# A nanobody against a phage ABA sandwich domain protein

How does a binder cover a surface where aromatic rings and methionines lie among charged side chains? Greasy groups favor burial, while charges need partners once their water is taken away. That was the problem at this site on our target, a phage ABA sandwich domain-containing protein from bacteria.

The target sequence: MPTQLYSMIMRDGSRHFGGLPQTRLWYDIRDHTEKLAGAKLTGFVTDHVTEAWIDFEYRGYKFSINDQYGEYWFFVEDPTCPDEILAQVLAHYSLLLEGERDGQ

The starting nanobody: QVQLVESGGGSVQAGGSLRLSCAASGSLSSNAALGWYRQAPGKQRELVAAIFGDDRTNYADFVKGRFTISRDNAKNTVYLQMNSLKPEDTAVYYCKATESFMRERASEYTYWGQGTQVTVSS

The two are predicted to dock like this:
Amino acid sequence: MPTQLYSMIMRDGSRHFGGLPQTRLWYDIRDHTEKLAGAKLTGFVTDHVTEAWIDFEYRGYKFSINDQYGEYWFFVEDPTCPDEILAQVLAHYSLLLEGERDGQ
Amino acid sequence: QVQLVESGGGSVQAGGSLRLSCAASGSLSSNAALGWYRQAPGKQRELVAAIFGDDRTNYADFVKGRFTISRDNAKNTVYLQMNSLKPEDTAVYYCKATESFMRERASEYTYWGQGTQVTVSS
């Protein structure tokens, strides 16, 4: 199923551009960031109970992923980031989150 | 600067209905994410329902079609219609609003209400 980009601009000017199902724990999301060529993990903060924040830089843009509302939500700080880059990010995580279910 | 105030909680018999309201004071963005959480004694706080700025909704599995989240932007108010209530729904219900999810700014843009008690007796 193709991933759709959102164009929702948040109060601080950042863009909410995607959501993916919460089919994996946030530790898997953190580790998957290191598999995106050119991405640099810049933050991972969690209360180990209700939420985690995964921050990274990619192609000169800052991104954040969190799961506080029941999905993994994707944000980019600069709303002018080209859609092509946003789609690359979502496609990368869609392989993990929307791929064939594993038994874990 | 944004304050959230819940109302509509109370006691009801099993099978009954309640409607919770959460009014925002101050200037809340129409693109804010809004949600209801609950916490029963001795348990972790858990998401009940969420509504996003584009009106997408998400519900916890335990809701099973019994609750409906809705939003009135003109009144800066989010609602939770709770039907077919069960004793296990007894909890304090909290309203949450989030206007930014970039982690370094999220604490400035995340707001919680004080909570409203819902008690469902058998």

Every structure and binding effect here came from computed models of the complex, and none was measured. Residues are numbered sequentially along each chain, without an antibody numbering scheme. Each round made its changes in the binder, starting from the best design so far.

1. With arginine 103 to glutamate, in CDR3, the binder was predicted to grip the target about the same. A salt bridge with target Asp55 became a meeting of like charges, while packing against target Val45 and Trp53 survived. The bridge apparently contributed little, and the starting design stayed in place.

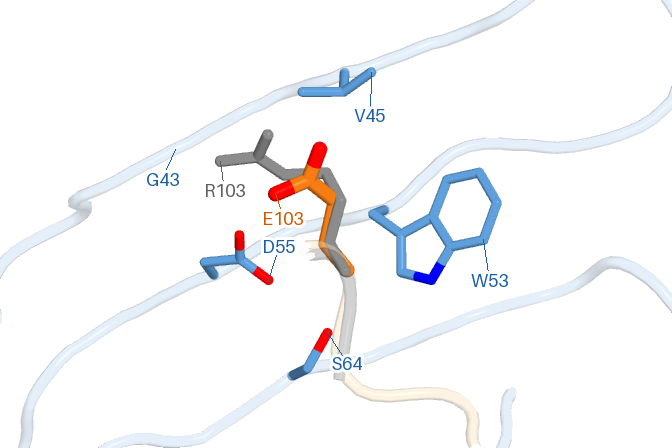
Arginine 103 to glutamate, with the old side chain gray, the new one orange, and target residues including Val45, Trp53 and Asp55 blue. Throughout, dashed lines are the polar contacts of just the one model drawn; some don't hold up in repeat predictions, and the text doesn't count them.

2. With arginine 103 to serine and tyrosine 109 to glycine, both in CDR3, predicted affinity stayed where it was. The serine still touched target Trp53 and hydrogen-bonded to Asp55, while the glycine gave up contact with target Arg11 and Asp12. New hydrogen bonds from the CDR3 backbone to target Asp12 may have compensated. Neither change was kept.

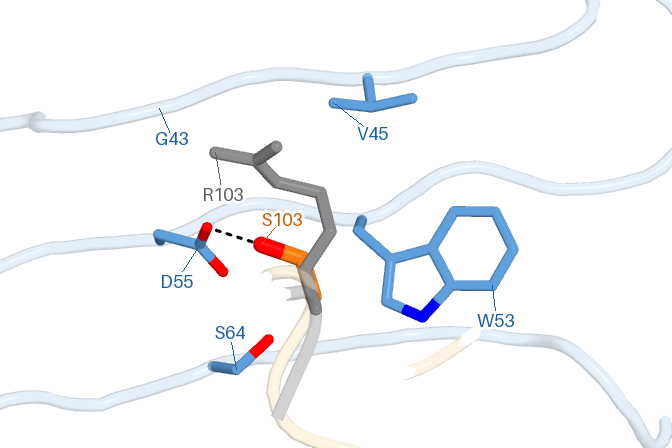
Arginine 103 to serine, near target Val45, Trp53 and Asp55.

3. When serine 29 to aspartate in CDR1 and methionine 102 to phenylalanine in CDR3 were modeled, the stability of the complex was essentially unaffected. The aspartate leaned on target Arg11, which serine had only grazed. The phenylalanine kept methionine's contacts and added target Lys62, Phe63 and Val76. Touching more residues brought no evident benefit, so both were dropped.

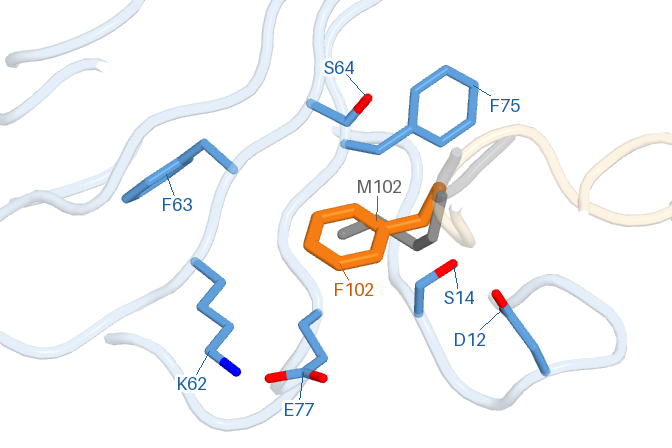
Methionine 102 to phenylalanine, among target Ser14, Lys62, Phe63, Ser64, Phe75 and Glu77.

4. With glycine 35 to tryptophan, in CDR1, predicted engagement of the target waned sharply. The glycine had just brushed target Tyr69, and the variant could not be placed reliably on the target. There was probably no room for so large a ring, and glycine stayed.

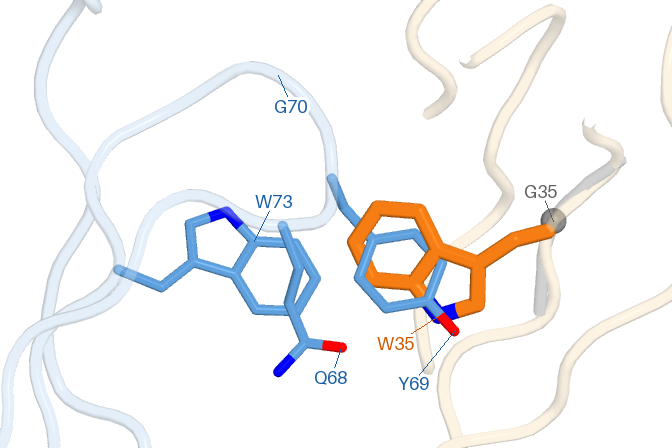
Glycine 35 to tryptophan, laid onto the earlier design's pose beside target Gln68, Tyr69, Gly70 and Trp73.

5. The verdict on serine 29 to tyrosine was improved predicted binding. Where serine had scarcely reached target Arg11, tyrosine lay along target Ile9, Met10 and Arg11 and hydrogen-bonded to the Ile9 backbone. A broad ring with a polar tip plausibly suited this mix of greasy side chains and available backbone. This became the best design so far.

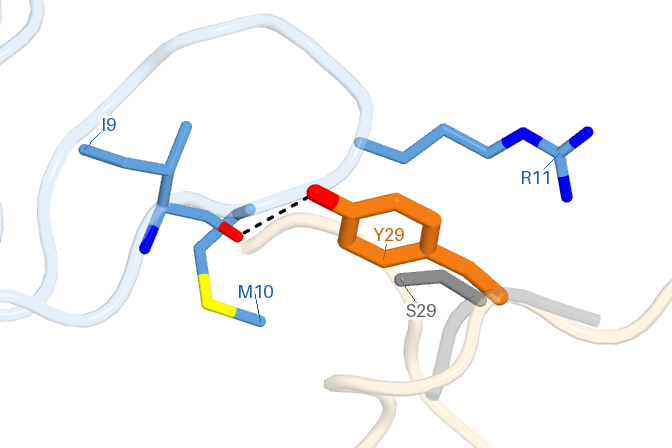
Serine 29 to tyrosine, beside target Ile9, Met10 and Arg11.

6. With phenylalanine 101 to tryptophan and methionine 102 to lysine, in CDR3, the binder was expected to grip worse. The tryptophan kept target Met10 and Phe75 but lost Tyr69 and Trp73. The lysine formed a salt bridge with target Glu77 but left Ser14, Phe63, Ser64 and Phe75. Lost packing seemingly outweighed the new polar contacts, though neither change could be blamed alone. Both were discarded.

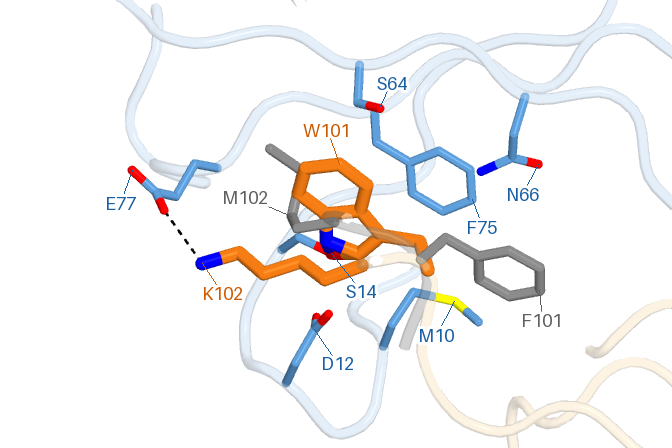
Phenylalanine 101 to tryptophan and methionine 102 to lysine, with target Met10, Asp12, Asn66, Phe75 and Glu77.

7. With phenylalanine 52 to isoleucine, in CDR2, predicted affinity rose. The ring had touched target Met8, Met10, His16 and Trp73, whereas isoleucine touched only Met8 and Trp73. The contacts alone did not explain the gain, although a compact, branched side chain may have fitted more comfortably. Ile52 was carried forward with Tyr29.

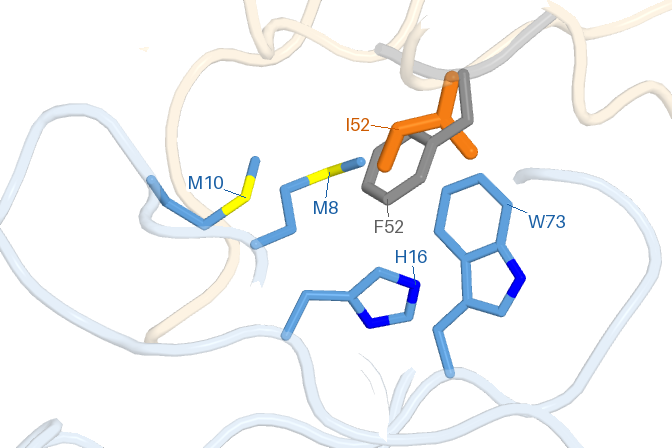
Phenylalanine 52 to isoleucine, near target Met8, Met10, His16 and Trp73.

8. When tyrosine 29 to isoleucine and threonine 98 to histidine were modeled, the complex was greatly destabilized. Tyr29 had bonded to the backbone of target Ile9, and Thr98, in CDR3, had both packed against and hydrogen-bonded to target Tyr69. No trustworthy arrangement emerged for the variant, so crowding by histidine was only a guess. The pair was rejected.

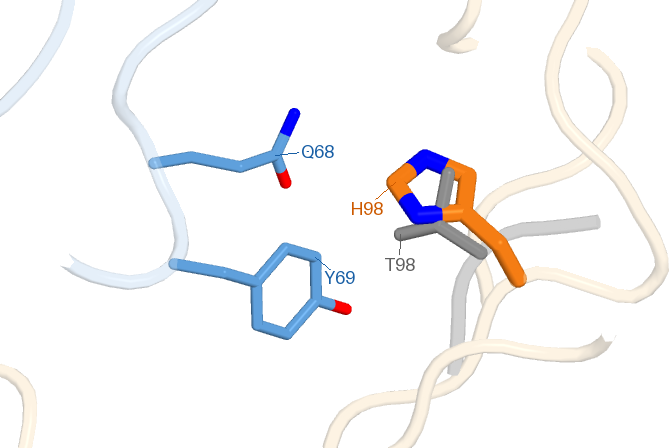
Threonine 98 to histidine, laid onto the earlier design's pose beside target Gln68 and Tyr69.

9. With tyrosine 29 to isoleucine and isoleucine 52 to phenylalanine, modeled engagement waned. Ile29 still met target Met10 and Arg11 but had no hydroxyl to offer the Ile9 backbone, and the restored Phe52 touched only target Trp73. Neither was kept. The milder loss hinted that histidine had contributed to the previous round's collapse.

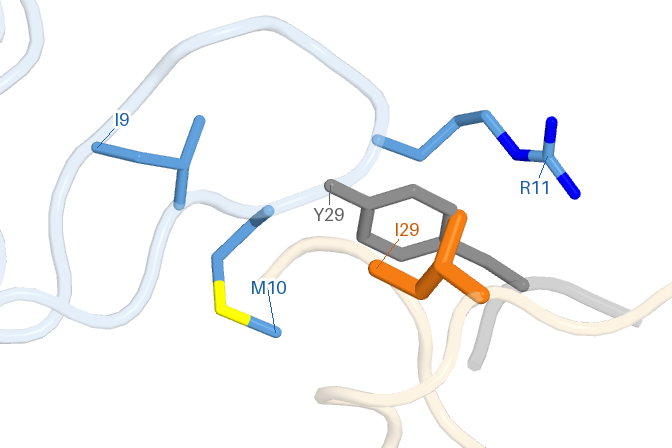
Tyrosine 29 to isoleucine, beside target Ile9, Met10 and Arg11.

10. The verdict on tyrosine 29 to aspartate with serine 100 to glycine, in CDR3, was roughly unchanged predicted binding. The aspartate hardly reached tyrosine's former partners, and the glycine lost serine's hydrogen bond to target Asp12. However, the backbone of binder residues 101 and 102 now bonded to Asp12, so a more flexible loop may have offset the losses. The design from round 7 stood.

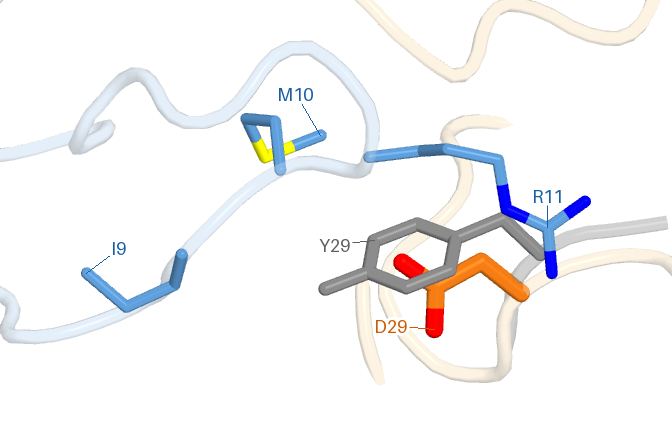
Tyrosine 29 to aspartate, beside target Ile9, Met10 and Arg11.

11. With leucine 34 to methionine in CDR1 and arginine 105 to serine in CDR3, the binder was predicted to grip better. Position 34 only skimmed target Tyr69, before and after. Ser105 hydrogen-bonded to target Asp12, where arginine had simply rested. Binder Ser100 also gained bonds to the backbone of target Arg11 and Asp12, and binder Arg56 gained one to target Tyr6. A small hydroxyl may have let CDR3 settle, but the credit could not be divided. Both changes entered the best design so far.

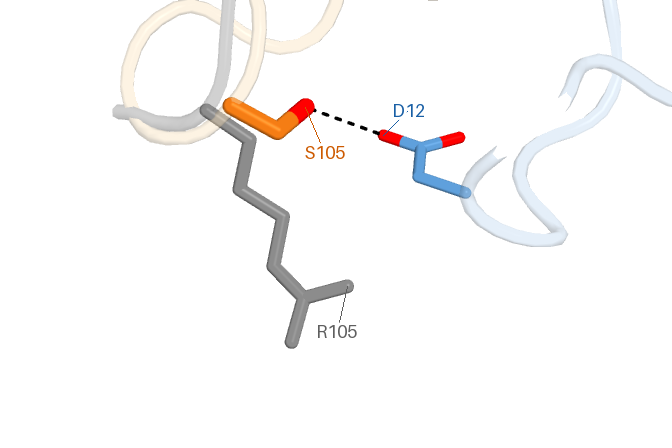
Arginine 105 to serine, next to target Asp12.

12. With serine 30 to aspartate in CDR1 and serine 100 to alanine, computed affinity held about level. Position 30 had no lasting contact with the target in either form. The alanine stayed against target Asp12 but lost serine's hydrogen bonds to it and to Arg11. Neither change was adopted.

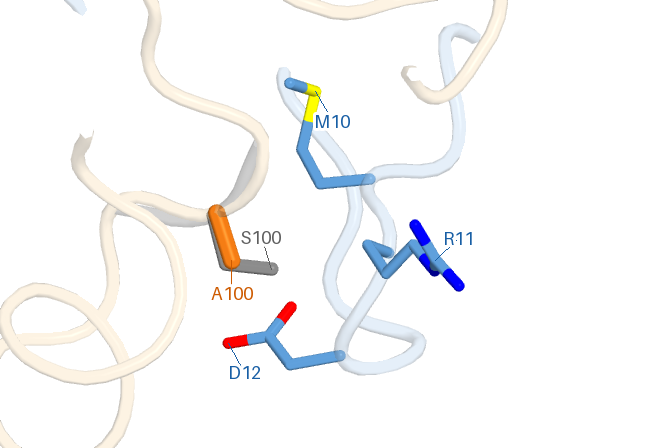
Serine 100 to alanine, near target Met10, Arg11 and Asp12.

13. When tyrosine 29 to aspartate and methionine 102 to arginine were modeled, the complex was destabilized. Each made a salt bridge, with target Arg11 and Glu77 respectively. Gone, however, were tyrosine's hold on target Ile9 and Met10, and methionine's on target Ser14, Phe63, Ser64 and Phe75. As in round 6, charge pairing seemed a poor substitute for packing, and the changes were dropped.

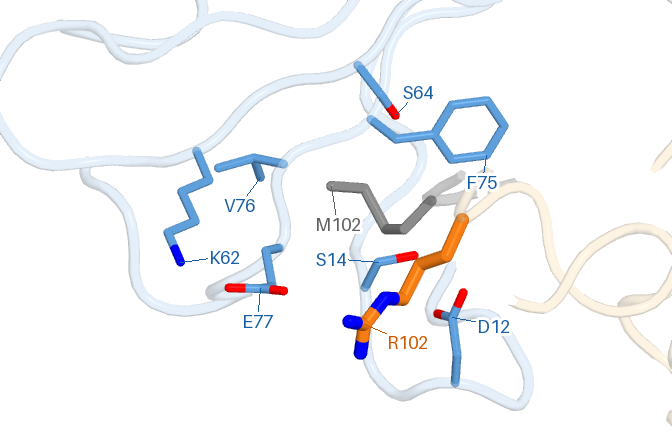
Methionine 102 to arginine, among target Asp12, Ser14, Ser64, Phe75 and Glu77.

14. With serine 100 to alanine alone, predicted engagement persisted much as before. The hydrogen bonds to target Arg11 and Asp12 again disappeared, while packing on Asp12 remained. They were probably worth little, since a hydroxyl must give up bonds to water to make them. Serine was retained.

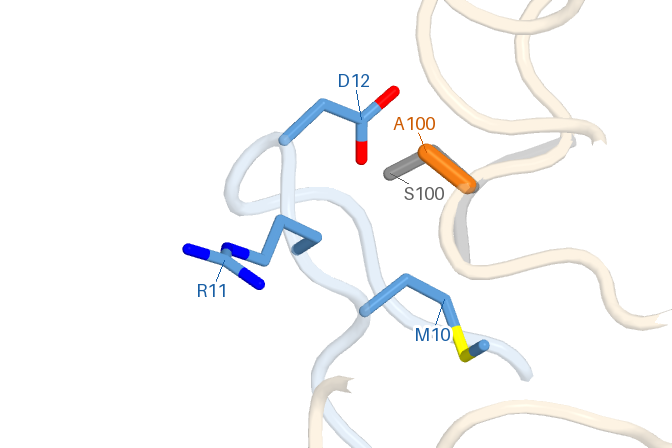
Serine 100 to alanine, with target Met10, Arg11 and Asp12.

15. The verdict on aspartate 54 to glutamate, in CDR2, was essentially unchanged binding in the model. Neither side chain held on to the target, so the extra carbon presumably had nothing to act on. Aspartate stayed.

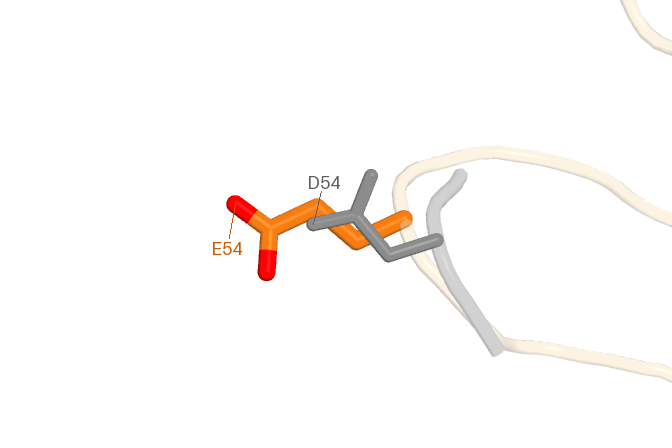
Aspartate 54 to glutamate, with no target residue close enough to be drawn.

16. With tyrosine 29 to serine and aspartate 54 to proline, the binder was predicted to grip worse. Serine surrendered the contacts with target Ile9 and Met10 and only grazed Arg11, while position 54 still had no steady partner. Round 5 suggested the missing tyrosine as a cause, though proline could also have strained CDR2. Both changes were set aside.

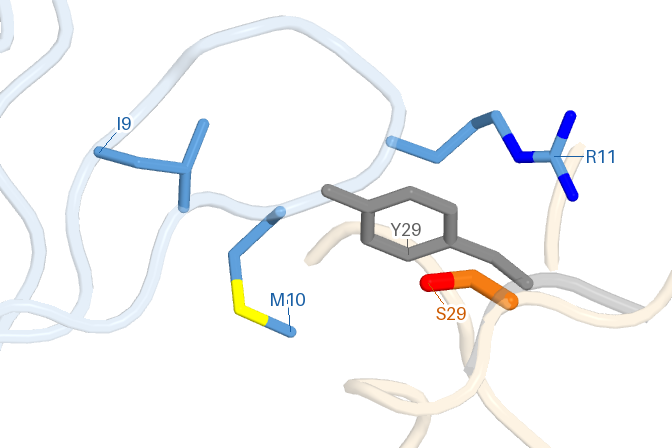
Tyrosine 29 to serine, beside target Ile9, Met10 and Arg11.

17. With phenylalanine 101 to glutamate, predicted affinity fell steeply. The ring had nestled among target Met10, Asn66, Gln68, Tyr69, Trp73 and Phe75. Glutamate hydrogen-bonded to Asn66 and Gln68 but lost Met10 and Tyr69. Burying a charge against aromatic rings likely cost far more than those bonds repaid, and phenylalanine remained.

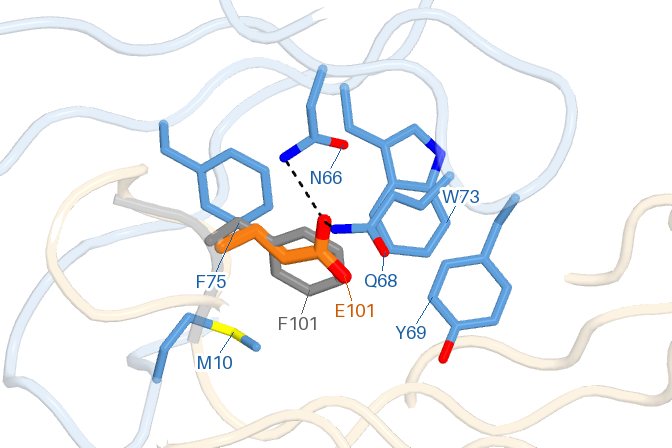
Phenylalanine 101 to glutamate, among target Met10, Asn66, Gln68, Tyr69, Trp73 and Phe75.

18. When arginine 56 to tyrosine, in CDR2, was modeled, the complex was destabilized. Arginine had hydrogen-bonded to target Tyr6 and His16. Tyrosine still lay against Tyr6 but traded those bonds for one to target Glu71. A long, positive side chain with several donors probably suited this spot better, and arginine was kept.

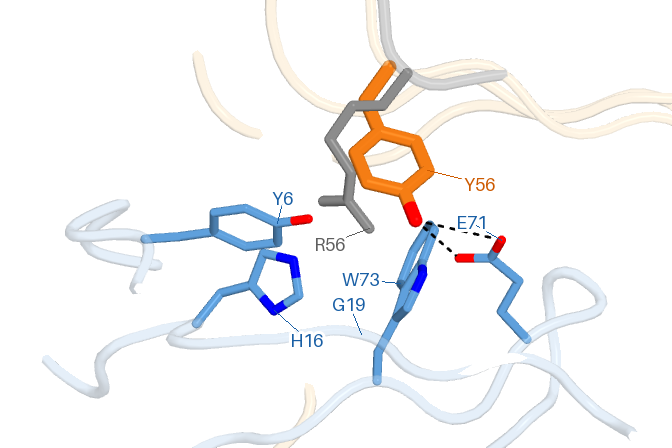
Arginine 56 to tyrosine, near target Tyr6, His16 and Glu71.

The best design overall came from round 11. It carried serine 29 to tyrosine, leucine 34 to methionine, phenylalanine 52 to isoleucine and arginine 105 to serine. Its predicted binding was far better than that of the starting design, with moderate confidence in the modeled interface.

The final sequence: QVQLVESGGGSVQAGGSLRLSCAASGSLYSNAAMGWYRQAPGKQRELVAAIIGDDRTNYADFVKGRFTISRDNAKNTVYLQMNSLKPEDTAVYYCKATESFMRESASEYTYWGQGTQVTVSS

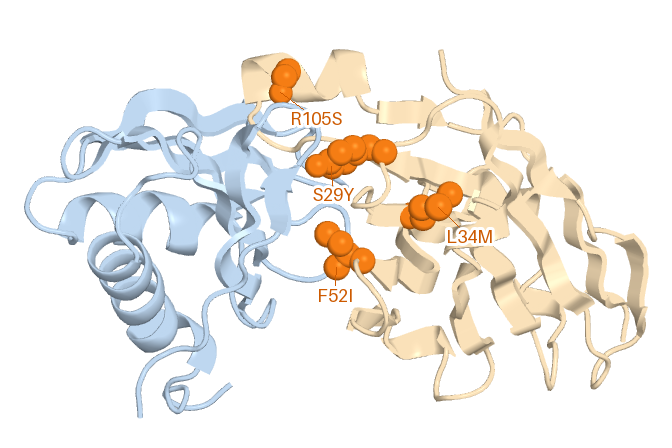
The whole final complex, with the target pale blue, the binder pale orange, and side chains that differ from the start as orange spheres.

So what did this target want? The predictions favored a binder with phenylalanine at 101, set against target Met10, Trp73 and Phe75, and a nonpolar neighbor at 102, either methionine or phenylalanine. They preferred isoleucine to phenylalanine at 52, and arginine to tyrosine at 56. Tyrosine at 29 helped, although one variant with glycine at 100 managed without it. Methionine at 34 and serine at 105 were favored as a pair, while positions 30, 100, 103 and 109 tolerated the changes tried, as did 54 with glutamate.

The predictions argued against a negative charge at 101 and against bulk near target Tyr69, at binder position 35 and possibly 98. Variants that traded packing at 102 for a salt bridge also fared worse, though each carried a second change. On this mixed surface, the models favored fitting the greasy patch over pairing every charge.